Target sequence: MTTALIVEDSLTDRNLLTSYLQKAGMTVKTAQSCEEALNIIQQMSLDVVFLDVVLPGQSGFEFCRDLKTNEDTRAIPIIICSTKDTEADKLWGSMLGADAYLTKPVDQQLLTQTVEQLIP

Starting binder sequence: EVQLVESGGGLVQPGGSLTLSCAASGFTVSEFLNAWYRQAPGKKRELVAGITTEGTTVYMDSVKGRFTISRDNAKNSVYLQMNSLRAEDTAVYYCAALEPGSGIIIYWGQGTLVTVSS

The predicted pose of the binder on its target:
Amino acid sequence: MTTALIVEDSLTDRNLLTSYLQKAGMTVKTAQSCEEALNIIQQMSLDVVFLDVVLPGQSGFEFCRDLKTNEDTRAIPIIICSTKDTEADKLWGSMLGADAYLTKPVDQQLLTQTVEQLIP
Amino acid sequence: EVQLVESGGGLVQPGGSLTLSCAASGFTVSEFLNAWYRQAPGKKRELVAGITTEGTTVYMDSVKGRFTISRDNAKNSVYLQMNSLRAEDTAVYYCAALEPGSGIIIYWGQGTLVTVSS
């Protein structure tokens, strides 16, 4: 059973990602903030986290860095989702520990390929 | 056959310089994001410097001003010039190619060891 967490405060973006991931056969949990996401991460096993950069409170980039520096969470694949669409932004995401970077609006085929590459 | 081969690592005194080279075969480096990562013993892999398909560069804060990434498309190669080396720069350095659409590392070299003696 493959479980994904979506960390996204936009209902539209959350619903879109949920639909795509459910069609890919995944169980989906959602969080609207980094604090809510951390509670979920501490309570259950996750196979992947989709993380919006713009969130209330802590930024998604900072949250990604925090998860990747903590021994208990650094193994979880993190996919950043962002409207920032430059190649330099993708390199910056990798510098902070992200395993992949998807530009909004998220392309369903690229999302599926990305998940398949990160989660065997 | 796809391959990335790093070279140029070695033992150097603090304050010294090294040039790392990354020769690619089986693909064209300029079609990918290119990056140098490093991994010190017991630490996670971290991106040191990157270069986009259009030539824009990114550096981690601790190496900015000391390291320079470059790419030579005619030689299908990526370079990392490392100046003013410090003990904390000791690591295995890896050349990588990242998919521009997803940012996933697609190709990864074997690594070259850089040791800065203290």

The target is a bacterial response regulatory domain-containing protein, possibly a single domain of it. The binder is a 118-residue nanobody (VHH), numbered sequentially rather than by an antibody scheme. All structures and binding changes described here are computational predictions, not experimental observations.

The site comprises a helical stretch of the target from E87 to M95, a strand carrying A100 and Y101, and a helical surface around T114 and Q117. The binder's CDR1, CDR2 and framework cover the first stretch, while CDR3 reaches all three. Each variant is built on, and compared with, the best design so far, termed the reference.

## Variant 1

The substitution is S to Y at position 102 in CDR3, where serine forms a main-chain hydrogen bond with the backbone of target Y101. Predicted affinity decreases sharply, and no reliable complex emerges. A bulky ring may not fit where the backbones meet.

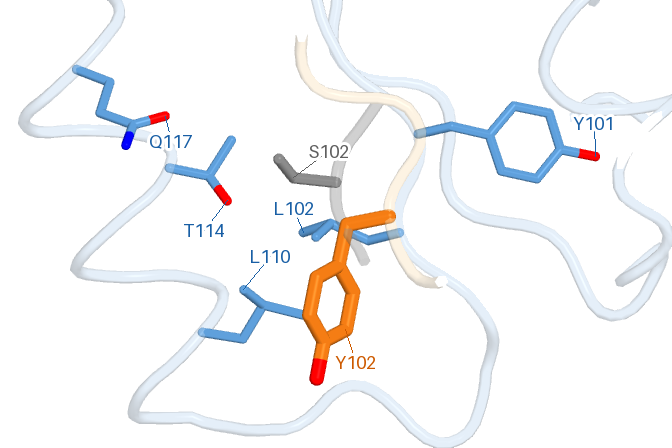
S to Y at position 102, with the old side chain gray, the new one orange, and target residues including Y101 and L110 blue. The close-ups each come from a single predicted structure, whose polar contacts are dashed; the description keeps to bonds found in a majority of the models.

## Variant 2

I to F at position 51 alters a CDR2 residue that only grazes target L91. This variant's modelled affinity probably sinks below that of the reference. The ring gains no contact, and binder T52 loses its packing against target A88, suggesting that the added bulk shifts CDR2.

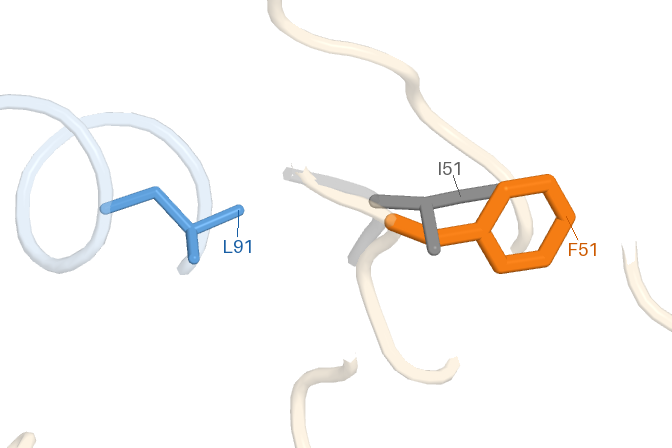
I to F at position 51, with target L91.

## Variant 3

Consider I to H at position 104 in CDR3, where isoleucine rests against target A100, T114, Q117 and L118. Computed affinity is greatly lowered. The binder cannot be placed with confidence, perhaps because polar histidine suits this partly hydrophobic patch poorly.

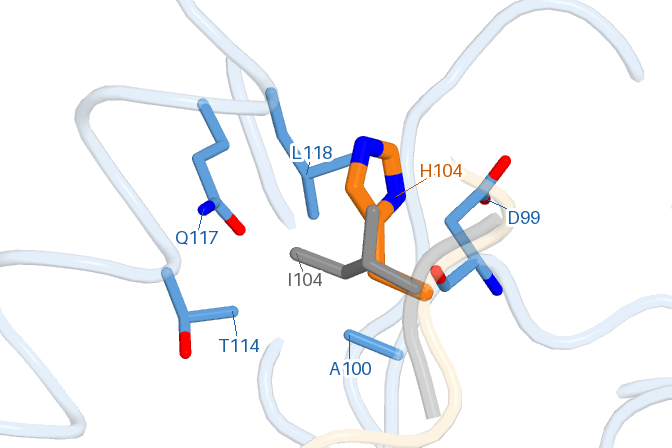
I to H at position 104, with target A100, T114, Q117 and L118.

## Variant 4

L to Y at position 33 accompanies V to L at position 58. Binder L33 in CDR1 contacts target E87 and L91, and V58 in CDR2 contacts target A88 and L91. The pair seems highly unfavorable to predicted binding, and the binding mode becomes uncertain. Crowding against the helix is plausible, but this variant cannot apportion the loss.

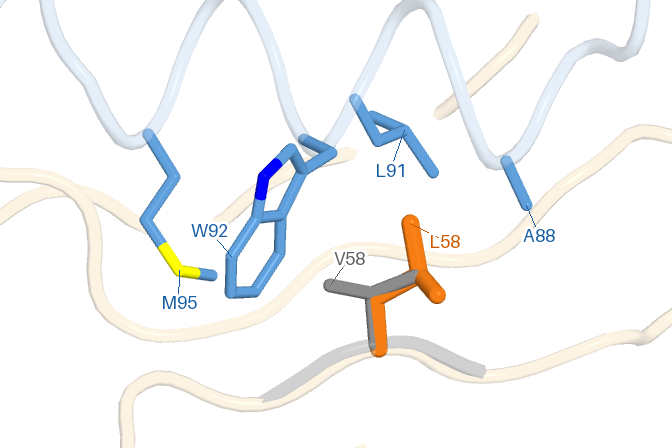
V to L at position 58, overlaid on the reference pose, with target A88, L91, W92 and M95.

## Variant 5

T to Y at position 53 is combined with Y to F at position 59, both in CDR2. Binder T53 lies against target E87 and hydrogen bonds to it through backbone and side chain, whereas Y59 brushes target M95. The binder is expected to bind far less tightly, with no dependable pose. Losing the threonine hydroxyl may matter, although neither substitution is isolated.

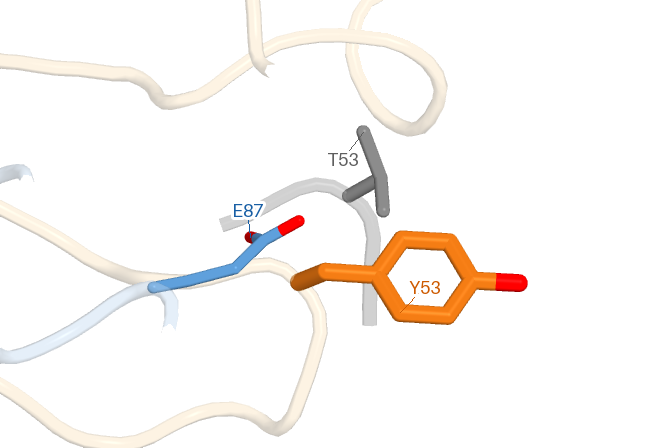
T to Y at position 53, with target E87.

## Variant 6

T to E at position 52 replaces a CDR2 residue seated against target E87 and A88. In the model, this probably leaves the binder binding much less tightly. No convincing complex forms, plausibly because the longer, negative side chain is repelled by target E87.

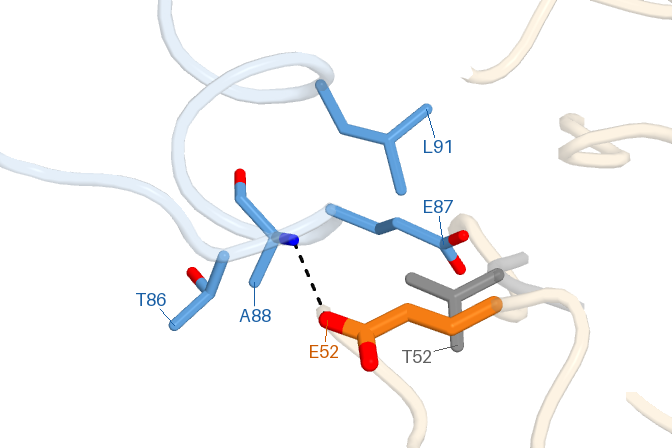
T to E at position 52, with target T86, E87, A88 and L91.

## Variant 7

L to K at position 33 is paired with T to I at position 53. The leucine contacts target E87 and L91, and the threonine hydrogen bonds to E87. Predicted affinity decreases steeply, and the binder's placement is unresolved. Any attraction between lysine and target E87 apparently cannot offset the loss of a nonpolar contact and a hydroxyl.

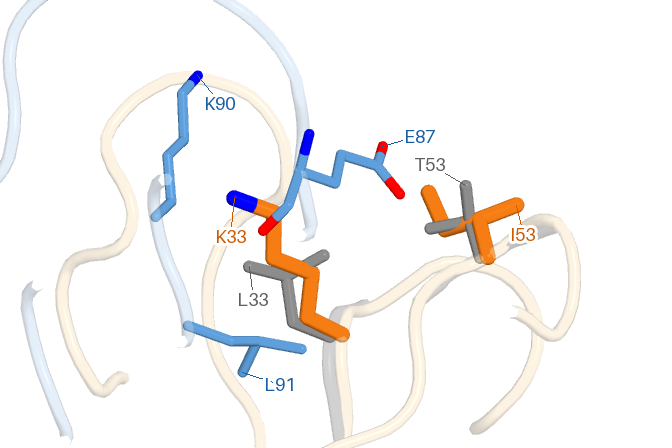
L to K at position 33 and T to I at position 53, overlaid on the reference pose, with target E87, K90 and L91.

## Variant 8

L to F at position 33 changes only the leucine resting on target E87 and L91. The variant's computed affinity probably falls far below that of the reference.

The ring keeps both contacts and adds target K90. Binder T52 and E54 gain hydrogen bonds to target E87, but T52 trades target A88 for L91, and binder Y37 loses its hydrogen bond to target S94. The larger side chain appears to reseat the binder less favorably despite the new contacts.

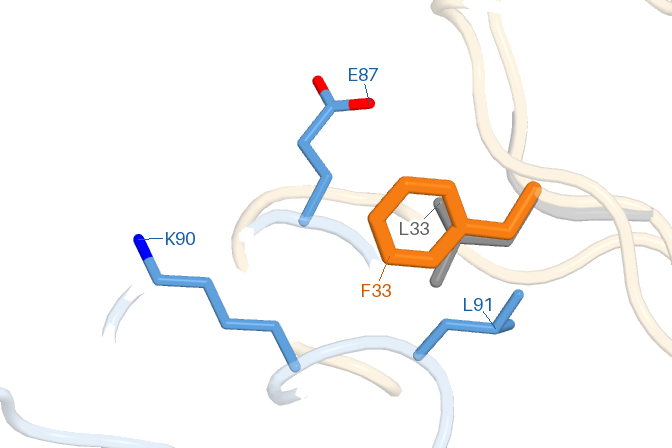
L to F at position 33, with the old binder overlaid on the new pose beside target E87, K90 and L91.

## Variant 9

Consider N to D at position 34, a CDR1 residue in marginal contact with target L91. Predicted affinity is neither appreciably raised nor lowered, and the reference is kept. Aspartate makes no persistent target contact, so this position likely contributes little.

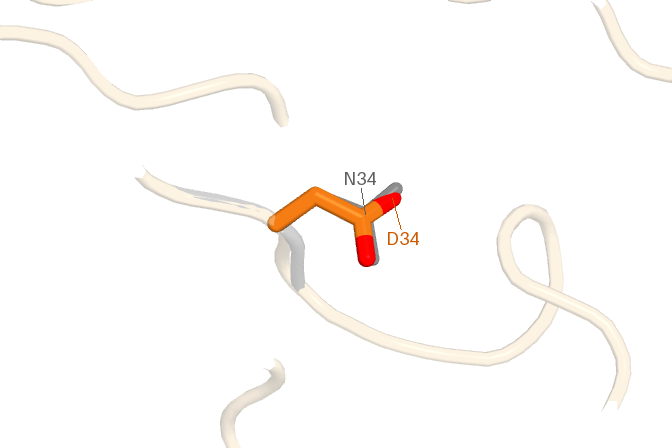
N to D at position 34, with no target residue near enough to draw.

## Variant 10

Y to I at position 59 removes a ring that skims target M95. The substitution seems unfavorable to modelled binding. Isoleucine makes the same faint contact, so the interface does not explain the loss.

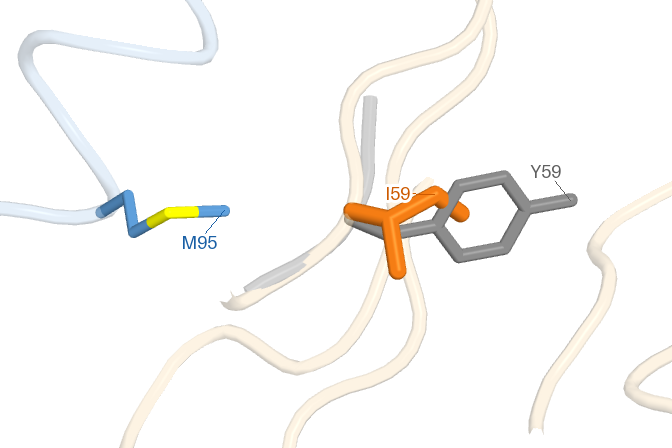
Y to I at position 59, with target M95.

## Variant 11

G to Y at position 101 and S to T at position 102 alter CDR3 residues whose backbones hydrogen bond to target K90 and Y101, respectively. Following these substitutions, the binder is predicted to bind more tightly, and it becomes the reference.

Binder T102 keeps its backbone bond and adds packing against target L110, while the new tyrosine only lightly meets target K90 and Y101. Binder I104 loses target L118, and binder E54 approaches the like-charged target E87. Threonine's extra methyl may supply packing without the bulk of a ring at 102, but the gain belongs to the pair.

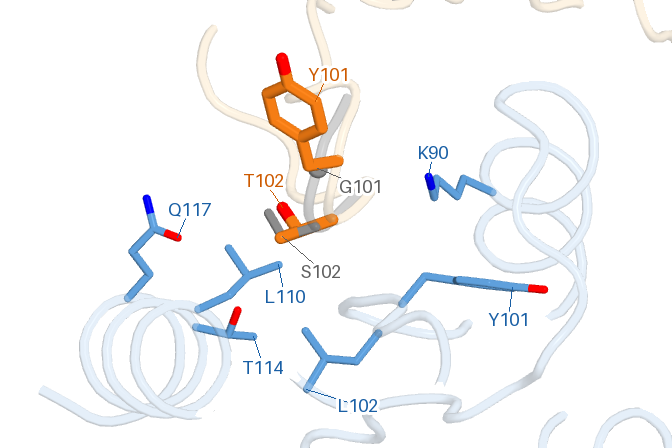
G to Y at position 101 and S to T at position 102, with target K90, Y101 and L110.

## Variant 12

G to F at position 50 replaces a CDR2 glycine in slight contact with target L91. This probably leaves predicted binding much weaker. No trustworthy pose is found, suggesting that there is no room for a ring against the helix.

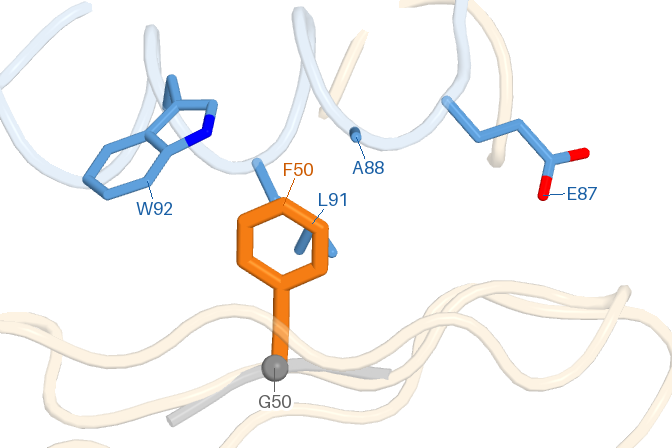
G to F at position 50, overlaid on the reference pose, with target E87, A88, L91 and W92.

## Variant 13

L to V at position 33 comes with G to S at position 50. The leucine lies against target E87 and L91, and the glycine just reaches L91. Computed affinity decreases greatly, leaving the complex ill defined. Valine may be too short to cover target L91, serine may crowd it, or both.

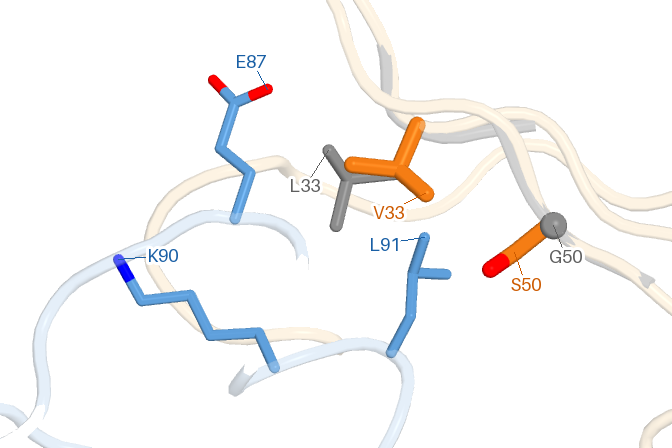
L to V at position 33 and G to S at position 50, overlaid on the reference pose, with target E87, K90 and L91.

## Variant 14

G to A at position 103 adds a methyl to a CDR3 residue that grazes target K90 and D99. The variant's predicted affinity probably rises above that of the reference, which it replaces. Alanine adds light contacts with target S94 and Y101, although binder Y37 loses its hydrogen bond to S94. The methyl may fill a small gap or stiffen the loop.

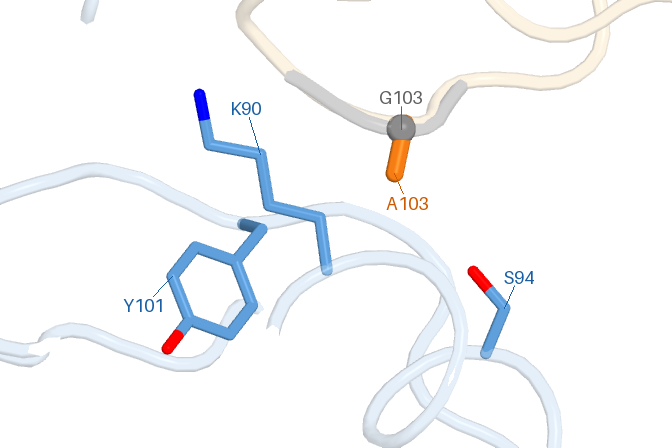
G to A at position 103, with target K90, S94 and Y101.

## Variant 15

Consider V to I at position 58 with L to D at position 98. The valine contacts target A88 and L91, and the CDR3 leucine brushes target L91 and S94. Modelled affinity is strongly lowered. Isoleucine exchanges target A88 for M95, while aspartate retains the light contacts. A charge beside hydrophobic target L91 may be costly, but the two effects are not separated.

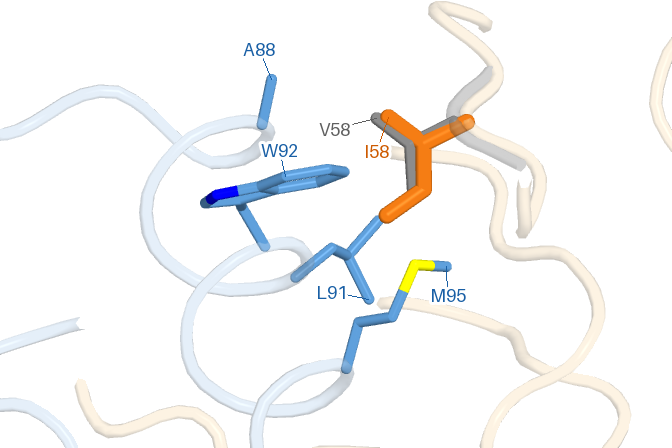
V to I at position 58, with target A88, L91, W92 and M95.

## Variant 16

V to L at position 58, now alone, replaces the valine against target A88 and L91. It seems largely inconsequential for predicted binding, and the reference stands. Leucine instead meets target W92 and M95, apparently an even hydrophobic trade. This points toward the tyrosine at 33 in variant 4, although the reference has since changed.

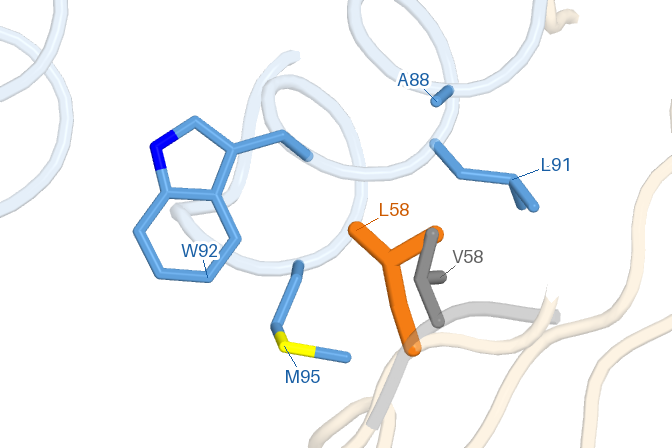
V to L at position 58, with target A88, L91, W92 and M95.

## Variant 17

T to K at position 52 is joined by A to E at position 103. The threonine rests on target E87 and A88, and the alanine skims target K90, S94, D99 and Y101. The binder is expected to bind far less tightly and has no reliable placement. Both long, charged side chains may fit poorly, despite opposite charges nearby.

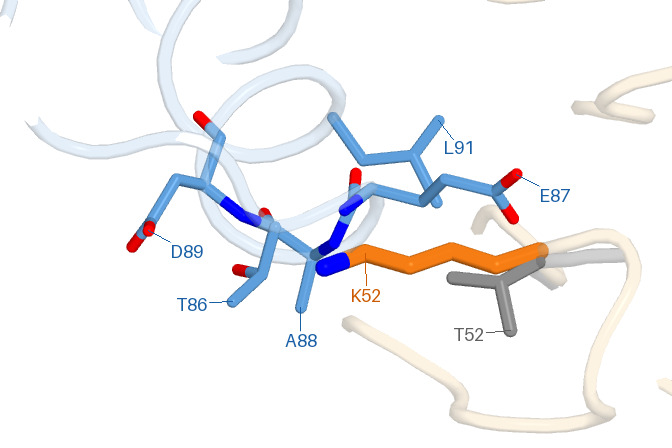
T to K at position 52, overlaid on the reference pose, with target E87, A88, D89 and L91.

## Variant 18

Y to V at position 101 is combined with I to P at position 105. In the current reference, the backbone of binder Y101 hydrogen bonds to target K90, while binder I105 has no lasting target contact. In the model, the pair probably leaves the binder binding more tightly, and both are carried forward.

Valine keeps the backbone bond, proline stays clear of the target, and binder I104 loses target T114. These contacts do not explain the gain, though a more constrained CDR3 might.

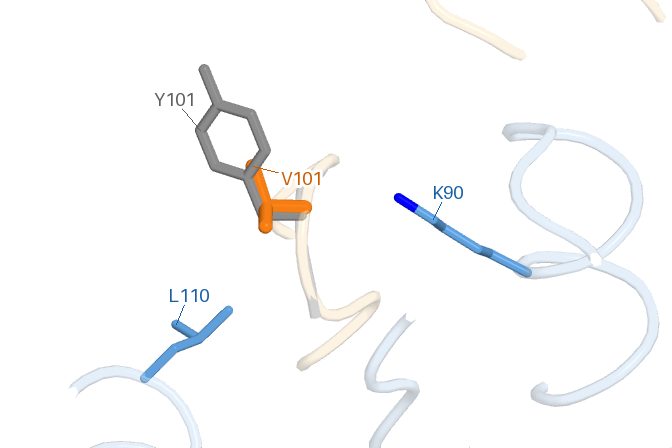
Y to V at position 101, with target K90 and L110.

## Resulting design

The best design overall is variant 18: EVQLVESGGGLVQPGGSLTLSCAASGFTVSEFLNAWYRQAPGKKRELVAGITTEGTTVYMDSVKGRFTISRDNAKNSVYLQMNSLRAEDTAVYYCAALEPVTAIPIYWGQGTLVTVSS

It differs from the start by G to V at position 101, S to T at position 102, G to A at position 103 and I to P at position 105. Its predicted binding is far stronger, and its interface is modelled with confidence.

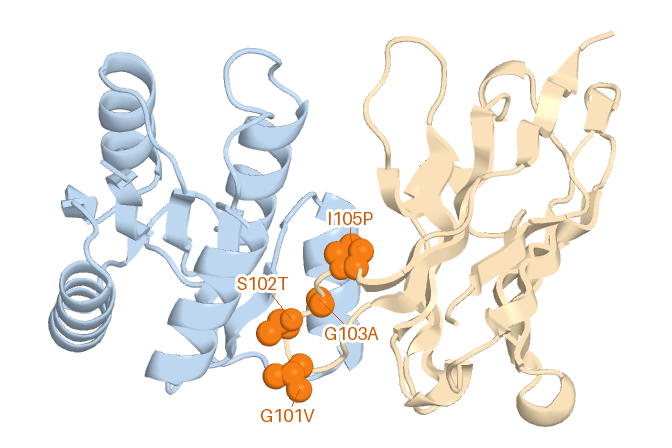
The final complex, with the target pale blue, the binder pale orange, and side chains that differ from the start as orange spheres.

## What the predictions favor

Against the target helix from E87 to M95, the predictions favor a close fit: leucine at binder position 33, glycine at 50, and threonines at 52 and 53 to engage target E87. Position 58 accepts valine or leucine. Binder L47 and M60 cover target M95, and binder K44 meets target T69, though none of these is varied.

In CDR3, they favor backbone hydrogen bonds from positions 100 and 101 to target K90 and from 102 to target Y101. The preferred side chains are compact: threonine at 102 against target L110, alanine at 103, isoleucine at 104 against target A100 and Q117, and valine at 101 together with proline at 105.

They disfavor aromatic rings at binder positions 33, 50, 51 and 102, glutamate at 52, isoleucine at 59 and histidine at 104. On the weaker evidence of paired substitutions, they also argue against replacing binder T53 or introducing lysine at 33 or 52, aspartate at 98 or glutamate at 103.